# Mutating a minibinder against a FadR family regulator

The target was a FadR family transcriptional regulator from Actinomycetes.

Target sequence: MAEAADQRTPGGRGASKQSVAERLELELLSGHPDPGSQLESERVLAGRFGVSRPMIREVLRGLQERGLIEIHPGRGAFVRDVRVTDAVRPLDTLYRQHRPTPRDLIQARVTLERETASLAALNATEADIEALQECLDRFDRAKDLLAKARADIAFHAAVARASRNPVIELMFGSITTLTFELMLRSLGDPLVSREGVPYHQQILDAIRAADPETSRAAMIGHLNVALENYGDDLDESLDLVTQRRIEQLLDLPAE

Starting binder: KKIFKFKGILNTPEFIFLERVFKTYLGSGYEIDVPVSDNLDAEDDEEESTLSKILKYVRKKLK

The two are predicted to dock like this:
């Protein structure tokens, strides 16, 4: 009987702080309250969850650290609209600590993007098709490598959007920084660029025709150009391959 | 200290790439603001990316 009653949560899985945080997070993710709305006060939350106010403060601090809420001193706590761009930096750091190769990244891209291409052919709206065409028009107008890479990543992101699967779209979003750097390697290589770039129109044509099988095959073919033509770079660390490309762009000797 | 302003979303792939270039070659203390006149004579009608203008500036400074 020495333990406080608020420590007796269902399931007996440890500190009630963790249980309260999980329950409050589920409410936020379900849209109750809506993004932008003010949360109940610490006193009200403490009463509702049957815990102390200091525990609620620590829970809210944790939710703020995770980007789910914003705490404004004197004004209270508010629900944030969490976006993939809020998570990009820690994920990018995590990926790079594992020292992925271009082979690793292309294999992940084939797995994700053959499916986004196939689903886009089934699910793209007219607005999606217009967006895809605009990406290719920007690519054709681009006059330098970085502008082409920006348009290239935008095209692939627009295919992922057109798939209408938000989970696959977010998974693609998590690798876009690495993918942008890979595209600099590809677009800066005349053979890889010449063989790979025509696939962009083939993918769009298949999506416009609502042909998932052709769309999937065109995306696989597109991504395989790099696997077939990167040579020794394919198994080097991606960071090293990217650094060499930067040094070429800066006209500096390699180290 | 040189400041480069980047026009765009701070956590986009191109911004993160630019940040890495600057940390590698210009030091970790720089803010990324690109002055409009600092990429000299570059015009928007050239369809050149902001990143390309910045890299030309860095290249010029390193030579």
């Amino acid at each position: 009987m020495a333990e406080a009653a608020d420590q007796r949560t269902p399931g007996g899985r440890g500190a009630s702080k963790q249980s309260v945080a999980e329950r409050l997070e589920l409410e936020l993710l379900s849209g109750h309250p809506d993004p932008g709305s003010q949360l109940e006060s610490e006193r009200v939350l403490a009463g509702r969850f049957g815990v102390s106010r200091p525990m609620i403060r620590e829970v809210l601090r944790g939710l703020q650290e995770r980007g789910l809420i914003e705490i404004h001193p004197g004004r209270g706590a508010f629900v944030r609209d969490v976006r993939v761009t809020d998570a990009v930096r820690p994920l990018d750091t995590l990926y790079r600590q594992h020292r992925p190769t271009p082979r690793d990244l292309i294999q992940a891209r084939v797995t994700l993007e053959r499916e986004t291409a196939s689903l886009a052919a089934l699910n793209a709206t007219e607005a999606d098709i217009e967006a895809l065409q605009e990406c290719l028009d920007r690519f054709d107008r681009a006059k330098d490598l970085l502008a082409k890479a920006r348009a290239d990543i935008a095209f692939h992101a627009a295919v992922a959007r057109a798939s209408r699967n938000p989970v696959i779209e977010l998974m693609f979003g998590s690798i876009t920084t690495l993918t942008f750097e890979l595209m600099l390697r590809s677009l800066g290589d005349p053979l890889v660029s010449r063989e790979g770039v025509p696939y962009h129109q083939q993918i769009l044509d298949a999506i416009r025709a609502a042909d998932p099988e052709t769309s999937r095959a065109a995306m696989i073919g597109h991504l395989n150009v790099a696997l077939e033509n990167y040579g020794d770079d394919l198994d080097e660390s991606l960071d090293l391959v990217t650094q060499r490309r930067i040094e070429q762009l800066l006209d500096l000797p390699a180290e | 200290k040189k400041i480069f302003k980047f026009k765009g979303i701070l956590n986009t792939p191109e911004f993160i790439f630019l940040e890495r270039v600057f940390k590698t070659y210009l030091g970790s203390g720089y803010e990324i603001d690109v002055p409009v006149s600092d990429n000299l004579d570059a015009e928007d009608d050239e369809e050149e990316s902001t990143l390309s203008k910045i890299l030309k500036y860095v290249r010029k400074k390193l030579k």

All structures and binding outcomes here were computed, and none came from an assay.

## T12Y/T50N

The binder with T12Y/T50N was predicted to be a far stronger hit than the starting design and became the reference. The start could not be placed reliably on the target. Now binder Tyr12, in helix 1, lay against target Val84, Val88 and Thr177 and hydrogen-bonded to Thr176 and the Gly173 backbone. Binder Asn50, in helix 2, made no lasting contact, so the tyrosine probably supplied the anchor, although neither mutation was tried alone.

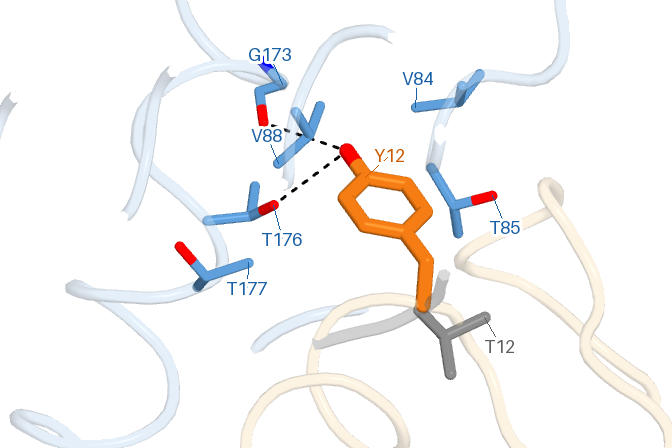
T12Y, with the old side chain gray, the new one orange, and target residues including Val84, Val88 and Thr176 blue. In every panel, a dashed line is a polar contact in that particular model; only those that persist from model to model count as bonds in the text.

## Y12V/A42V

The predicted annotation for Y12V/A42V was affinity-neutral, and the reference was kept. Binder Val12 lacked the tyrosine's hydrogen bonds but covered target Val84, Thr85 and Val88, suggesting that nonpolar contact mattered most there. Binder loop residue 42 lost its backbone hydrogen bond to target Arg138, while binder Ile9 gained one to target Arg150.

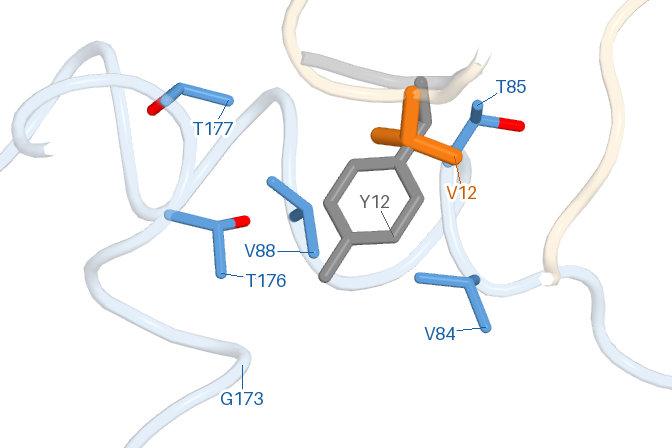
Y12V beside target Val84, Thr85 and Val88.

## R20D/L62I

Against this target, R20D/L62I was modelled to bind about as well as the reference and was not retained. In helix 1, binder Arg20 had formed a salt bridge with target Glu181 while sitting near the positive Arg96. Its replacement faced the negative target residues Asp92 and Glu181. Binder Ile62 only grazed target Leu252, where leucine had packed. These seemingly poorer contacts did not explain the tie.

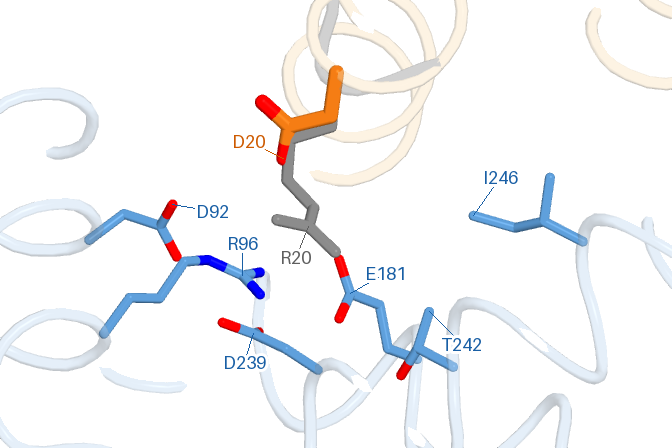
R20D among target Asp92, Arg96 and Glu181.

## D45T/S52V

The binder with D45T/S52V was a weaker predicted hit than the reference and was dropped. Replacing binder Asp45 removed a loop salt bridge to target Arg141, along with a possible repulsion from Glu134. Binder Val52 kept serine's contact with target Leu146 but put a nonpolar group against Asp144. Binder Glu47 also let go of target Lys143, so a looser loop may have contributed.

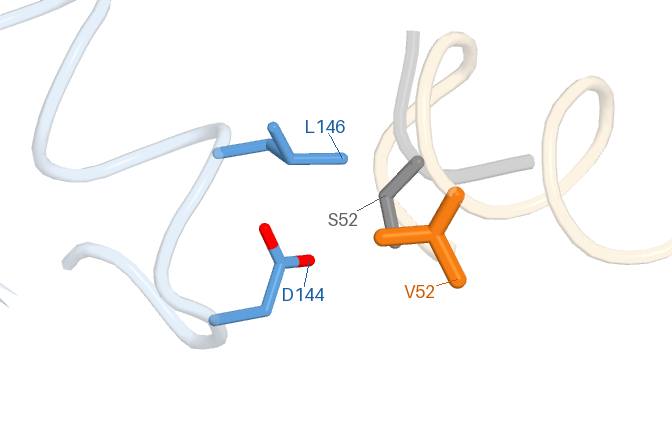
S52V beside target Asp144 and Leu146.

## V21N/E48P

V21N/E48P was annotated as affinity-reducing in the prediction, leaving the reference in place. Binder Asn21 still met target Ile246 and added a hydrogen bond to Glu181, but an amide probably suited that hydrophobic neighbor less than valine had. Binder Pro48 removed a negative charge near target Asp144, yet may have constrained the loop, where binder Glu47 lost its backbone bond to target Lys143.

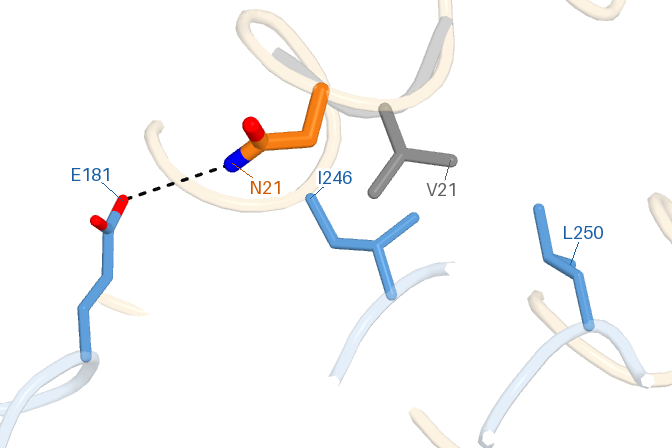
V21N with target Glu181, Ile246 and Leu250.

## N11D/E48D

The N11D/E48D variant was computed to be about as good a binder as the reference, which stood. Binder Asn11 had only brushed target Arg150, whereas the aspartate formed a salt bridge with it. Binder Asp48 remained a negative charge near target Asp144. Losses elsewhere, including binder Asp44's packing against target Arg150, may have offset the new bridge.

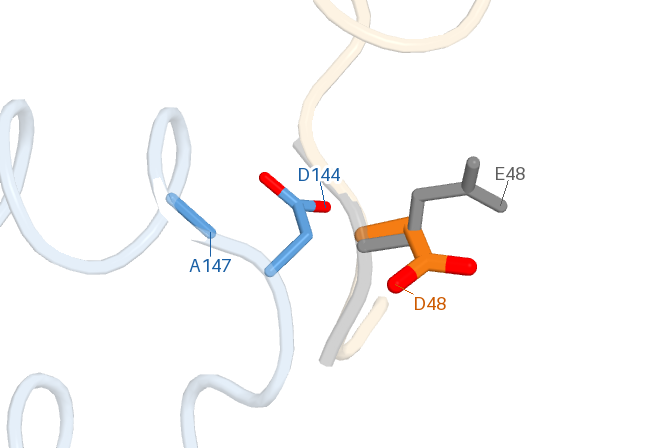
E48D near target Asp144 and Ala147.

## F17V/E47H

With F17V/E47H, the binder was predicted to be a comparable hit, and the reference was unchanged. In helix 1, binder Val17 kept phenylalanine's contacts with target Phe180, Glu181 and Ile246 but not Leu184. Binder His47 preserved the backbone pairing with target Lys143 and added a hydrogen bond to the Arg141 backbone. Binder Tyr12 lost both hydrogen bonds, again suggesting that they were dispensable.

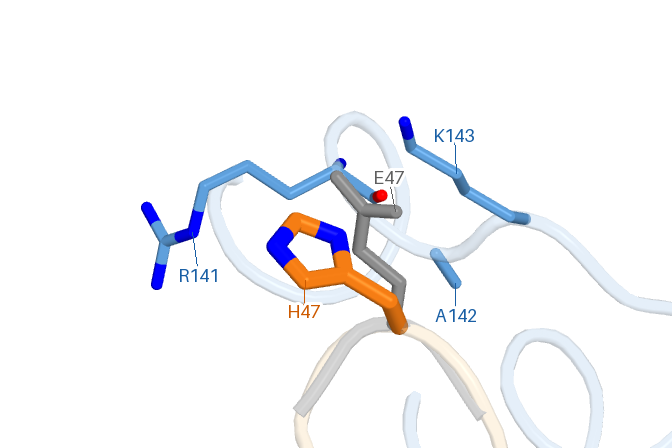
E47H alongside target Arg141, Ala142 and Lys143.

## F17E/L40A

The computed annotation for F17E/L40A was affinity-reducing, and the pair was discarded. Binder Glu17 lost contact with target Leu184 and Ile246 and placed a negative charge beside Glu181. In the binder's loop, Ala40 no longer reached target Ala157 and Phe172 as leucine had. Either loss of hydrophobic contact could have been responsible.

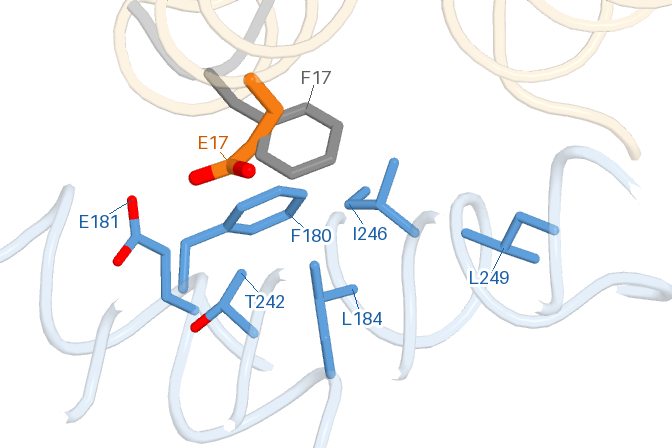
F17E with target Phe180, Glu181, Leu184 and Ile246.

## I16F/V21I

For this target, I16F/V21I was predicted to be a better binder than the reference and replaced it. Binder Phe16 kept isoleucine's contacts with target Arg89 and Thr177 and extended to Thr85 and Asp92. Binder Ile21, like valine, rested on target Ile246. Nearby, binder Phe17 reached target Leu249, and binder Arg20 gained a salt bridge to target Asp239. The larger side chains plausibly seated helix 1 more snugly, though their contributions were not separated.

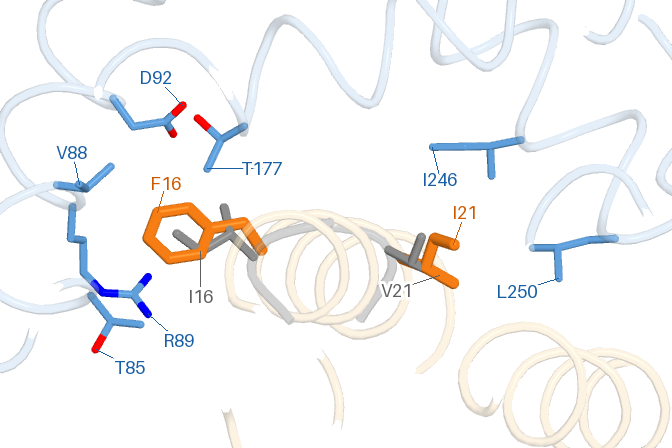
I16F/V21I with target Thr85, Arg89, Asp92, Thr177 and Ile246.

## N11I/E43D

The binder with N11I/E43D was a far weaker predicted hit than the new reference and was set aside. Binder Ile11 pressed against target Arg150, which asparagine had only skimmed. Binder Asp43 made no stable contact, where glutamate had sat near target Glu134. These changes hardly explained so large a drop, but binder Tyr12 and Pro13 both lost contact with target Thr177, hinting that the start of helix 1 was disturbed.

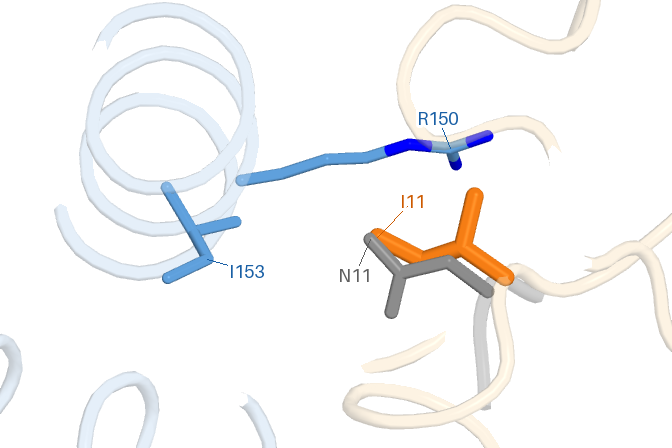
N11I beside target Arg150 and Ile153.

## I9D/F17L

I9D/F17L was predicted to be affinity-neutral and was not carried forward. Binder residue 9 hardly met target Arg150 in either form. Binder Leu17 gave up target Leu184 and Leu249 but held Phe180 and Ile246. As with valine, a smaller hydrophobic side chain appeared sufficient.

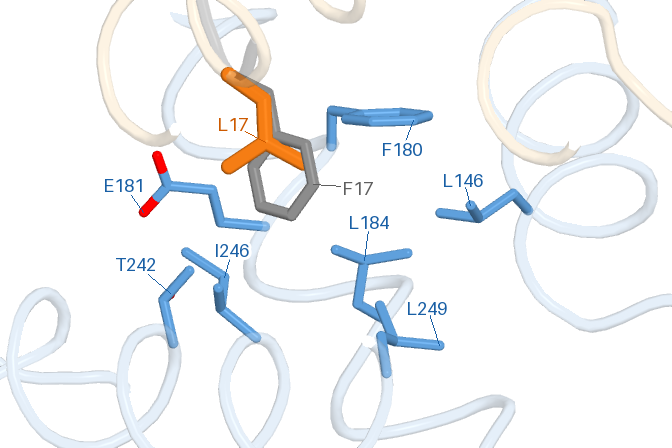
F17L among target Phe180, Leu184, Ile246 and Leu249.

## E14I/D41M

The E14I/D41M variant was modelled as a worse binder than the reference and was not kept. Binder Ile14 still touched target Arg150 and Phe180 but lacked glutamate's salt bridge to the arginine. Binder Met41 extended aspartate's contact with target Ala154 to Ala157, Ala158 and Arg161, while binder Asp45 lost its bridge to target Arg141. The added packing apparently did not repay the lost charge pairs.

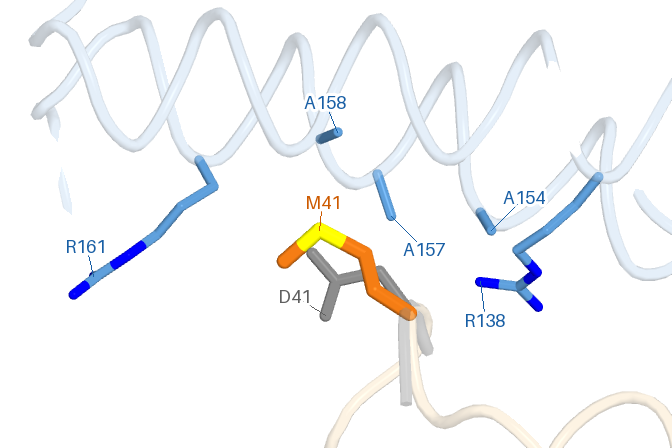
D41M with target Arg138, Ala154, Ala157, Ala158 and Arg161.

## Y12S/G29D

With Y12S/G29D, the binder was computed to be a far weaker hit, and the reference stayed. Binder Ser12 kept none of tyrosine's contacts around target Val84 and Val88, and the binder shifted on the target. Binder residue 29 had no persistent contact before or after, making the vacated patch the likelier cause.

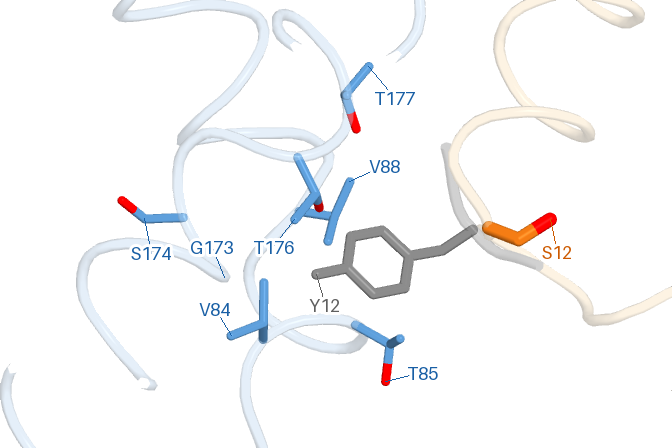
Y12S with target Val84, Val88, Gly173 and Thr176.

## I9T/F15Y

The predicted annotation for I9T/F15Y was affinity-neutral, so neither mutation was adopted. Before and after, binder residues 9 and 15 only skirted target Arg150 and Arg89, respectively. Such peripheral positions probably accommodated a hydroxyl easily.

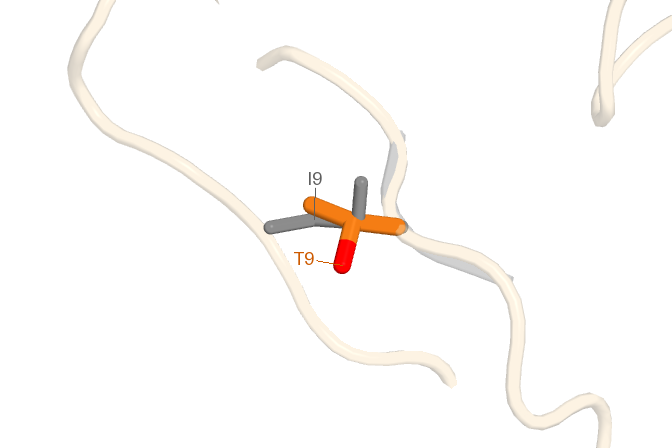
I9T, with no target residue close enough to draw.

## Y12Q/P13N

Toward the target, Y12Q/P13N was predicted to be a worse binder than the reference and was dropped. Of tyrosine's partners, binder Gln12 retained only target Thr85. Binder Asn13 kept proline's packing against target Thr176, Thr177 and Phe180 and hydrogen-bonded to both threonines. Those bonds seemingly could not make up for uncovering target Val84 and Val88.

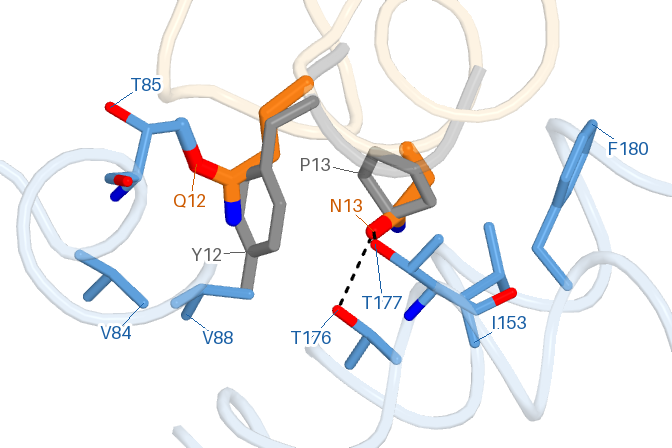
Y12Q/P13N with target Val84, Thr85, Thr176, Thr177 and Phe180.

## Final design and the target's preferences

The best design was T12Y/I16F/V21I/T50N, with a confidently modelled interface and far better predicted binding than the start.

Final binder: KKIFKFKGILNYPEFFFLERIFKTYLGSGYEIDVPVSDNLDAEDDEEESNLSKILKYVRKKLK

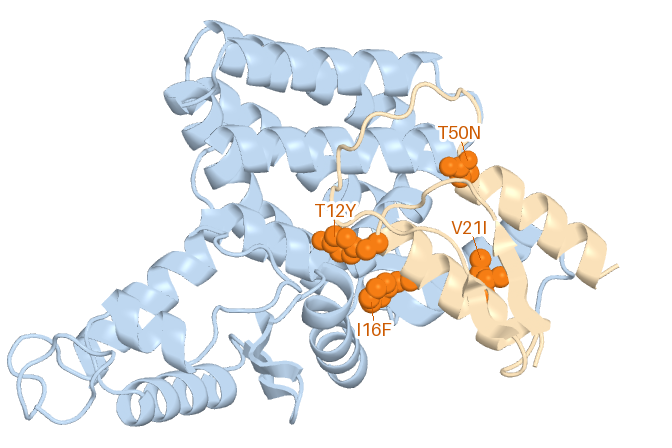
The final complex, with the target pale blue, the binder pale orange and side chains differing from the start as orange spheres.

The predictions favored a hydrophobic face on binder helix 1. Position 12 needed to cover target Val84 and Val88, as tyrosine and valine did. Binder position 17 accepted phenylalanine, leucine or valine against target Phe180 and Ile246. Binder Phe16 and Ile21 were favored as a pair, facing target Arg89 and Ile246, respectively.

Around that face, the predictions favored keeping binder Leu40 against target Phe172, and binder Glu14 and Asp45 paired with target Arg150 and Arg141. They disfavored variants with serine or glutamine at binder position 12, glutamate at 17, asparagine at 21, isoleucine at 11 or proline at 48. All these preferences were inferred from paired mutations. Extra hydrogen bonds did not rescue predicted binding when polar residues replaced the helix's hydrophobic contacts.